Engineer: The target is a putative transcriptional regulator from Staphylococcus, possibly one domain of it: MRFTDMAVVFDKAQSILNNNHAITESYIPSALEREKFASTFIGNAISMPHGNPKEVLKSHVIVFKHEQGLLWKQNKVKLVFFLAITEADIPIMKKIIHNIADLTENDVDQYLLLDEQVLQKKIMTLIRE

The starting nanobody, numbered sequentially like the target, is: EVQLVESGGGLVQAGGSLRLSCAASGFEKEWMWTTWYRQAPGKEREWVAAISGPPQLSYADSVKGRFTISRDNSKNTVYLQMNSLKPEDTAVYYCNVNQEVDEYRRWVYWGQGTQVTVSS

Backbone model:
């Protein structure tokens, strides 16, 4: 089984987003640059990588779940919310980001019990409002 | 314009205490996610503690039980109370503020840092 870290997450996210025609080729480099500027690790084993909204063609939220945790530089992350949100969807992104940033350690433990598809649908339901 | 000023650093003996402040001005948004980082010479910048809107507090394992993050909204200031300091806590401490994360890097700000030195 392959060791999972930040680089693998970005590679997987790029593949998913490209297969869905959701991003330009500049999006992932912009997300890596954003991570270098100020890490998107927000504590409680959560990270929220994202890049330049101008490089997003269709909005996506990808959830990576790792019960054992993966290395996000010096931090262990169990939930990754990989965001690709268009400029038009920014108001929705604010609400989702605030909700993610306010998750507790107990919330993360509960989310880890959910199937990744169930978790993604739960988060996407907030977007429809 | 947005300004972040860290203060409260200094030289302290092991076992001592310091209180760092991150004072913000010029912010136009009410929501803030504030993170303290530290960087020792020759090492990578290390995440220390964070406070979000409600608030939700989080700490690195290395500082749990010794450091407390808090916020005074009337002063737009976030504090890091550092107790039981150890020589390995020696670093430049930085605050990082995200008012919004919806526009890439637009609402992300760094302070200049404040030096904390813990002698044995």
């Amino acid at each position: 089984m392959r060791f999972t870290d930040m680089a693998v997450v970005f590679d997987k996210a790029q593949s998913i987003l490209n297969n869905n025609h959701a991003i330009t080729e500049s999006y992932i480099p912009s997300a890596l640059e954003r991570e270098k500027f100020a890490s998107t690790f927000i504590g409680n084993a959560i990270s929220m990588p994202h890049g330049n909204p101008k490089e997003v063609l269709k909005s996506h939220v990808i959830v990576f779940k790792h019960e054992q945790g993966l290395l996000w530089k010096q931090n262990k992350v169990k939930l990754v919310f990989f965001l690709a949100i268009t400029e038009a969807d920014i108001p929705i992104m604010k609400k989702i980001i605030h909700n993610i940033a306010d998750l507790t350690e107990n919330d993360v433990d509960q989310y880890l019990l959910l199937d990744e598809q169930v978790l993604q649908k739960k988060i996407m339901t907030l977007i429809r409002e | 314009e947005v300004q972040l000023v860290e203060s409260g650093g200094g030289l302290v003996q092991a076992g001592g205490s310091l209180r760092l402040s991150c004072a913000a001005s010029g912010f136009e948004k009410e929501w803030m996610w504030t993170t303290w980082y530290r960087q020792a010479p020759g090492k990578e910048r290390e995440w220390v503690a964070a406070i979000s809107g409600p608030p939700q507090l989080s700490y690195a394992d290395s500082v749990k039980g010794r450091f407390t993050i808090s916020r005074d909204n009337s002063k737009n200031t976030v504090y890091l109370q550092m107790n039981s300091l150890k020589p390995e806590d020696t670093a430049v401490y930085y605050c990082n503020v995200n008012q919004e994360v919806d526009e890439y890097r637009r609402w992300v700000y760094w302070g200049q840092g404040t030096q904390v030195t813990v002698s044995s």

Analyst: All structures here are modeled, so every effect on binding is a prediction rather than a measurement.

Engineer: What does p.Trp33Ile do in the binder's CDR1?

Analyst: It is expected to reduce affinity sharply. Trp33 rests against the target's Ile42, and this sequence may depend on that broad ring. The candidate cannot be placed reliably, so the explanation is tentative.

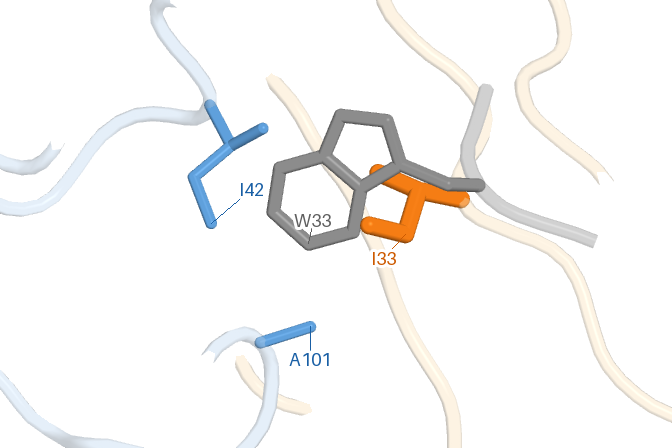
The p.Trp33Ile site near target Ile42 and Ala101, with the old side chain gray, the new one orange and target residues blue. Dashes in these pictures mark polar contacts in a single prediction; a bond that most other predictions lack is treated as absent in the text.

Engineer: How about p.Trp31Gly, p.Trp33Arg and p.Arg105Asp together?

Analyst: Again, a large loss of affinity is expected. The candidate removes the rings touching target His98, Ala101 and Ile42, and reverses the charge that pairs with target Glu33. Its binding mode is uncertain, and no single substitution can be blamed.

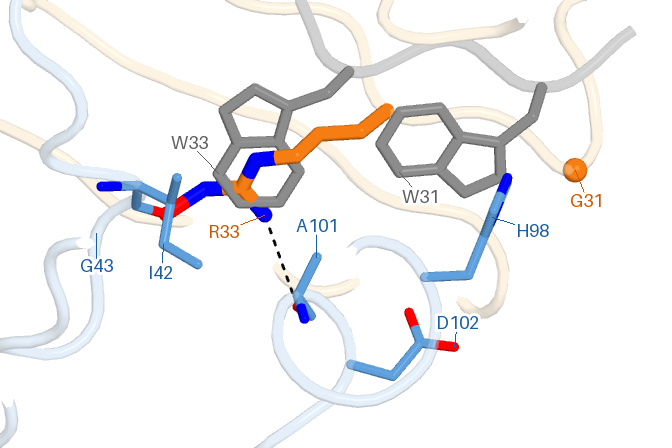
The p.Trp33Arg and p.Trp31Gly sites with target Ile42, His98 and Ala101.

Engineer: And p.Ser58Ala, in CDR2?

Analyst: That is expected to reduce affinity greatly. Ser58 lies against Gly43 in a target loop, and alanine lacks only its hydroxyl. That group may matter, but it shows no hydrogen bond to the target, and the candidate has no dependable placement to explain the loss.

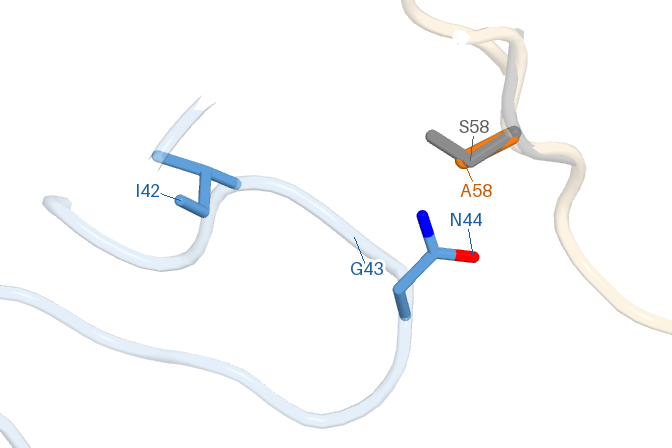
The p.Ser58Ala variant laid onto the earlier pose, beside target Ile42, Gly43 and Asn44.

Engineer: What comes of p.Glu100Trp with p.Arg106Glu in CDR3?

Analyst: The pair is expected to enhance affinity, and this becomes the parent sequence. Glu100 touches only target Lys94, whereas tryptophan spreads across His50, Met93, Lys94 and Ile97. Arg106 has no consistent partner, but glutamate forms a salt bridge with target Arg34 and a hydrogen bond with His50. Added nonpolar burial and complementary charge could both help, although binder Val101 loses touch with target Ile97.

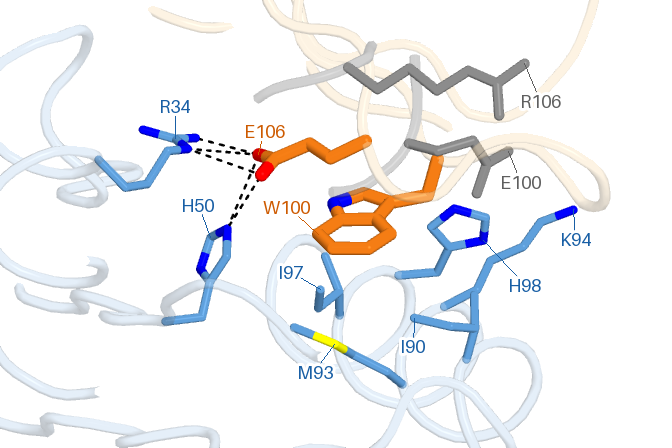
The p.Glu100Trp and p.Arg106Glu sites with target Arg34, His50, Met93, Lys94 and Ile97.

Engineer: What if that new glutamate changes, with p.Glu106Phe?

Analyst: Affinity is expected to fall, so the glutamate stays. Phenylalanine can form neither the salt bridge to target Arg34 nor the hydrogen bond to His50, and finds no replacement contact. Binder Trp100 also leaves His50. This suggests that the site favors an acidic partner over hydrophobic bulk.

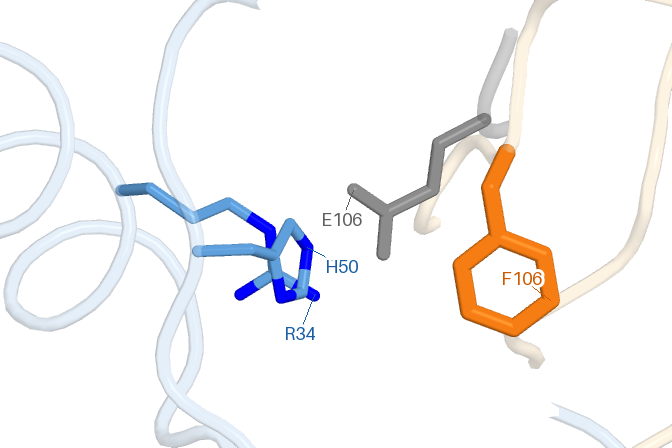
The p.Glu106Phe site with target Arg34 and His50.

Engineer: Where does p.Leu57Thr in CDR2 lead?

Analyst: It is expected to enhance affinity and joins the parent sequence. Leucine and threonine both just graze target Asn44, so the contacts do not explain the gain. A smaller, polar side chain may suit this peripheral spot.

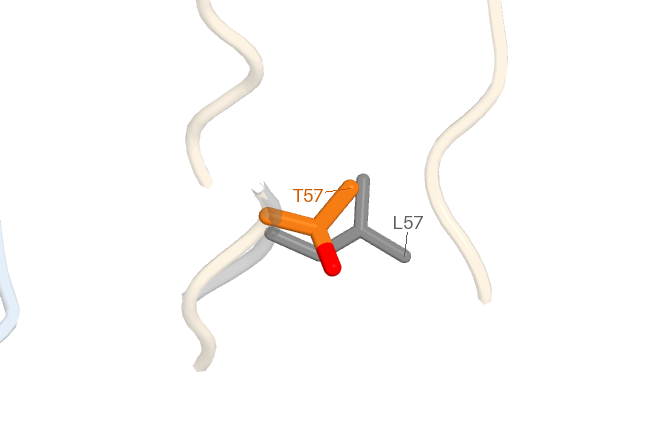
The p.Leu57Thr site, with no target residue near enough to draw.

Engineer: What about p.Trp33Ile now, alongside p.Pro54Gly and p.Gln56Asn?

Analyst: Together they are expected to enhance affinity, and all three carry forward. Position 33 trades target Phe41 and Ile42 for Ala101, while Gly54 mostly withdraws from target Asp102. Where Gln56 leans against target residues 102 to 104, the shorter Asn56 donates hydrogen bonds to the backbone of Ala101 and Leu103.

Glycine's flexibility might help the loop reach that arrangement, but the credit cannot be divided. Since p.Trp33Ile alone is unfavorable in the starting sequence, its effect appears to depend on context.

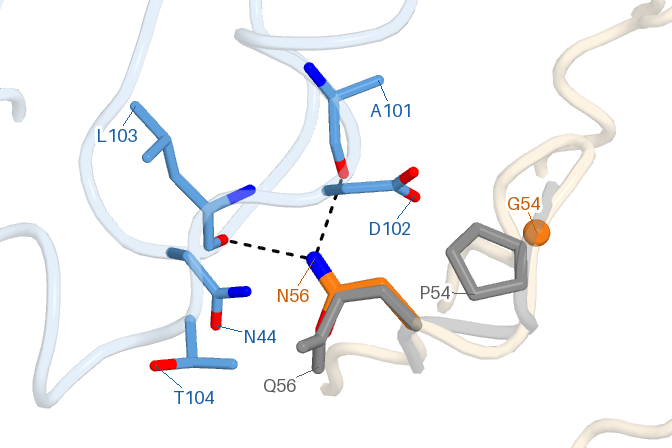
The p.Gln56Asn and p.Pro54Gly sites with target Ala101, Asp102, Leu103 and Thr104.

Engineer: How do p.Lys29Val, p.Met32Asn and p.Gly53Arg fare?

Analyst: They are expected to reduce affinity and are dropped. None of the original residues holds a lasting target contact. Arg53 gains a salt bridge to target Asp102, a hydrogen bond to Asn99 and contact with His98, which Asn32 also brushes. However, binder Trp31 loses target His98 and Ala101, so the new interactions may cost more valuable packing.

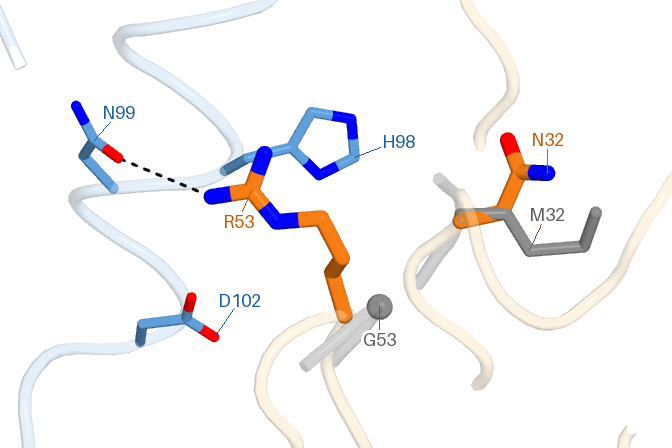
The p.Gly53Arg and p.Met32Asn sites with target His98, Asn99 and Asp102.

Engineer: Does p.Val101Thr in CDR3 make a difference?

Analyst: Affinity is expected to stay about the same, and the parent sequence stands. Val101 makes no persistent target contact here, and the similarly sized threonine only skims target Lys94. Its hydroxyl seems to have little to do.

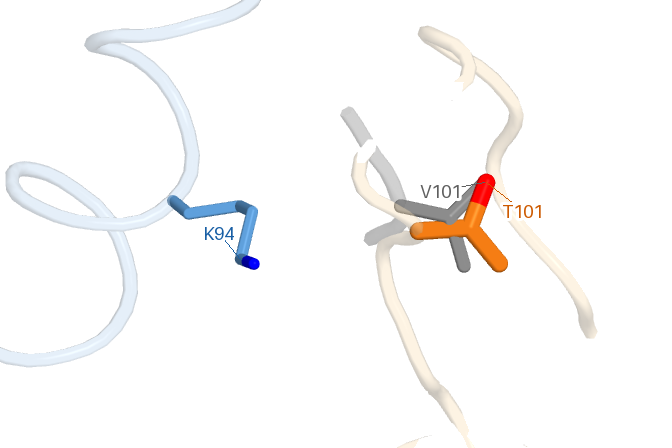
The p.Val101Thr site with target Lys94.

Engineer: What happens with p.Met32Asn plus p.Tyr104Asn?

Analyst: Lower affinity is expected, so neither is kept. Position 32 stays clear of the target either way, and Asn104 contacts target Ile90 more than tyrosine does, which leaves the loss unexplained. Both candidates carrying Asn32 fall behind, hinting at a structural role for methionine, but neither isolates it.

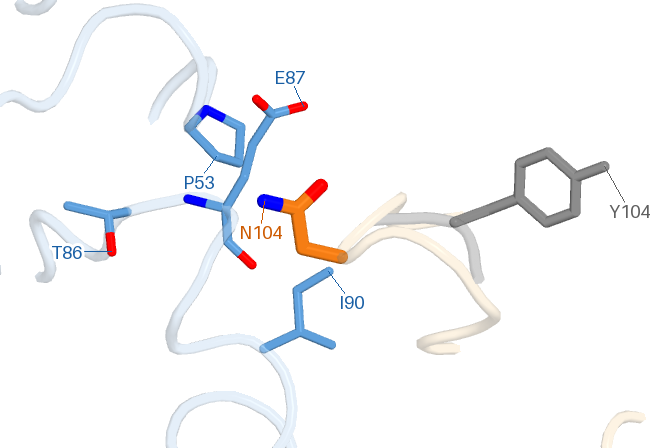
The p.Tyr104Asn site near target Glu87 and Ile90, with the old binder laid onto the new pose.

Engineer: And p.Ser52Tyr with p.Val108Leu?

Analyst: These are expected to leave affinity essentially unchanged and are not adopted. In CDR2, Tyr52 swaps serine's hydrogen bond with target Asp102 for one with the Ile42 backbone. In CDR3, Leu108 extends valine's contact with target Phe37 to Arg34 and Ala38, but binder Ile33 loses target Ala101. Gains and losses may cancel.

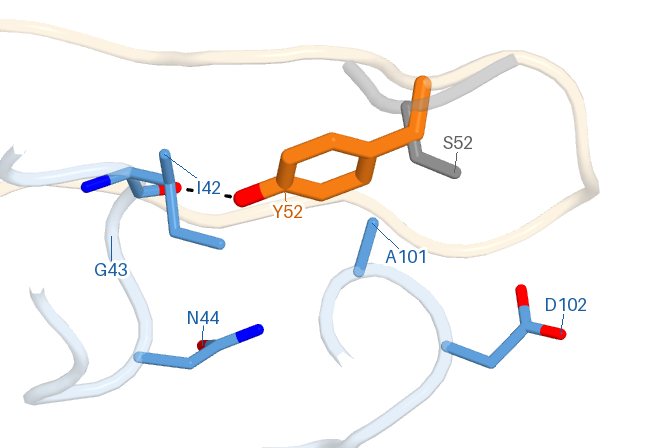
The p.Ser52Tyr site with target Ile42, Ala101 and Asp102.

Engineer: What is the outlook for p.Glu30Gln and p.Asn96Gln?

Analyst: No real change in affinity is expected, so the parent sequence remains. In CDR1, Gln30 gives up glutamate's salt bridge to target Lys94 and lightly touches His98. The longer Gln96 reaches target Ala38 better than asparagine does. Either these effects offset each other or neither matters much.

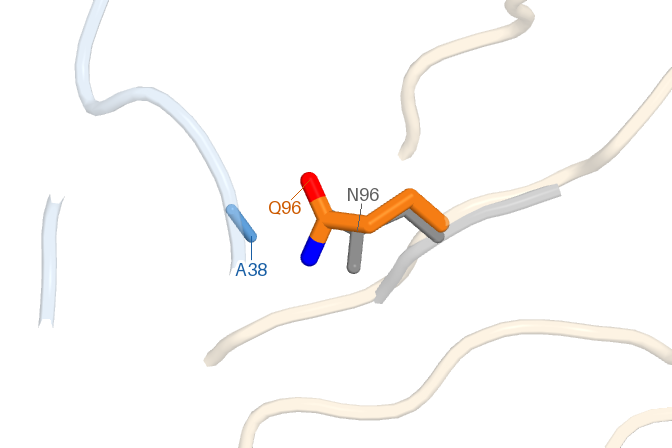
The p.Asn96Gln site with target Ala38.

Engineer: What about p.Glu30Asp alone?

Analyst: Its expected effect on affinity is neutral, and Glu30 stays. Aspartate keeps the salt bridge to target Lys94, probably because the flexible lysine can accommodate a shorter acid.

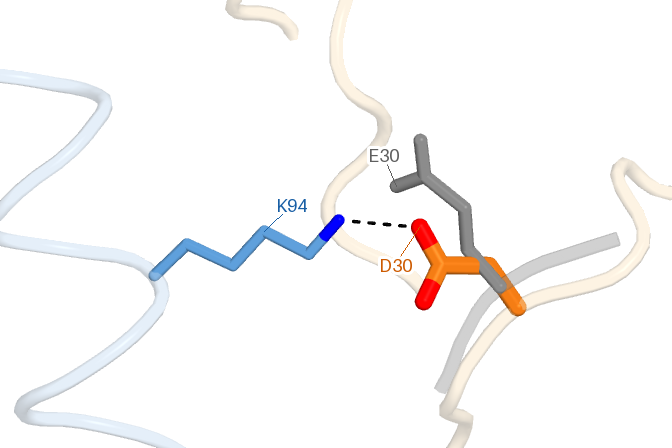
The p.Glu30Asp site with target Lys94.

Engineer: How does p.Trp31Val with p.Arg105Glu compare?

Analyst: This combination is expected to reduce affinity and is set aside. Trp31 covers Ile97, His98 and Ala101 on a target helix, contacts that valine fails to hold, though binder Met32 takes over some. Binder position 105 has no stable partner with either charge. The missing ring is the likelier cause, but it is not tested alone.

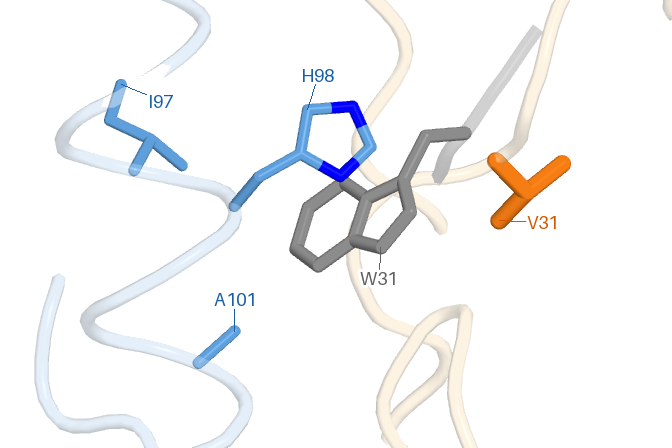
The p.Trp31Val site with target Ile97, His98 and Ala101.

Engineer: What follows from p.Ser58Tyr, p.Asn98Gln and p.Glu106Asp?

Analyst: A steep drop in affinity is expected, and the parent sequence is retained. Tyr58 reaches beyond target Gly43 to hydrogen bond with the Ala101 and Leu103 backbone. Gln98 turns a faint contact with target Arg34 into hydrogen bonds with Arg34 and the Ser39 backbone, and Asp106 keeps glutamate's partners.

Meanwhile, binder Ile33 and Asn56 lose their links to target Ala101, and Trp100 leaves target Lys94. Tyrosine may be competing with Asn56, though any of the substitutions could contribute.

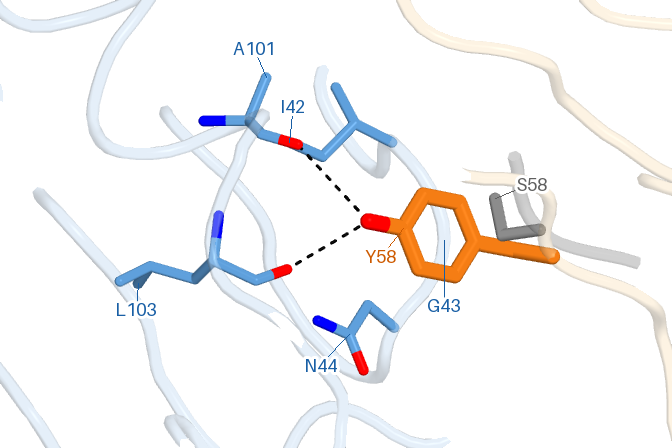
The p.Ser58Tyr site with target Gly43, Asn44, Ala101 and Leu103.

Engineer: And p.Ile33Val?

Analyst: Valine is expected to reduce affinity, so isoleucine stays. The shorter side chain touches target Ile42 instead of Ala101, and binder Trp31 loses target His98 and Ala101. Isoleucine's extra carbon may help seat CDR1 against that helix.

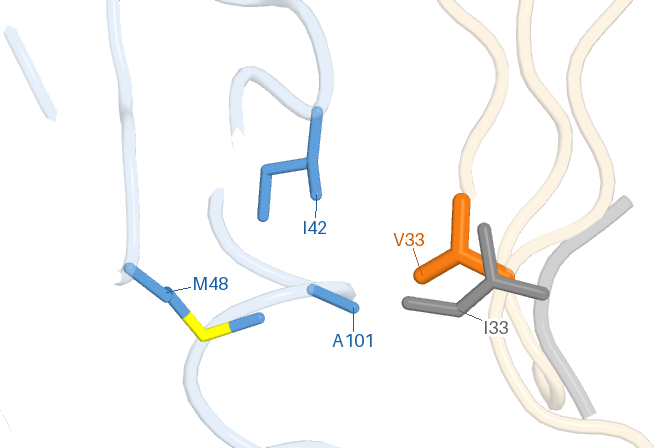
The p.Ile33Val site with target Ile42, Met48 and Ala101.

Engineer: Which sequence comes out best overall?

Analyst: It carries p.Trp33Ile, p.Pro54Gly, p.Gln56Asn, p.Leu57Thr, p.Glu100Trp and p.Arg106Glu. Its interface is confidently modeled, and it is expected to bind far better than the start: EVQLVESGGGLVQAGGSLRLSCAASGFEKEWMITTWYRQAPGKEREWVAAISGGPNTSYADSVKGRFTISRDNSKNTVYLQMNSLKPEDTAVYYCNVNQWVDEYREWVYWGQGTQVTVSS

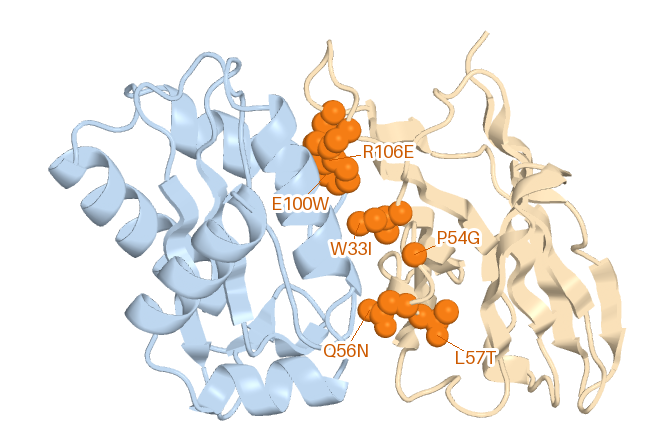
The final complex, with the target pale blue, the binder pale orange and side chains that differ from the start as orange spheres.

Engineer: So what does this target want from a binder?

Analyst: The predictions favor nonpolar cover along the target helix from Lys94 to Ala101, supplied by binder Trp31, Trp100 and Ile33. They favor an acid at binder position 106 facing target Arg34 and His50. In CDR2, they favor compact polar residues, with Asn56 reaching the backbone of target Ala101 and Leu103, Ser58 against Gly43, and Thr57 between them.

Binder Trp47 covers target Phe41 and Gly43, while Val108 and Trp110 meet target Phe37, although neither tryptophan is varied. Binder positions 30 and 101 appear to tolerate conservative changes.

The predictions argue against phenylalanine at binder position 106, valine at 33 and alanine at 58, and less directly against shrinking Trp31 or replacing Met32. Extra hydrogen bonds or salt bridges seem not to pay when they come with lost packing on the target helix.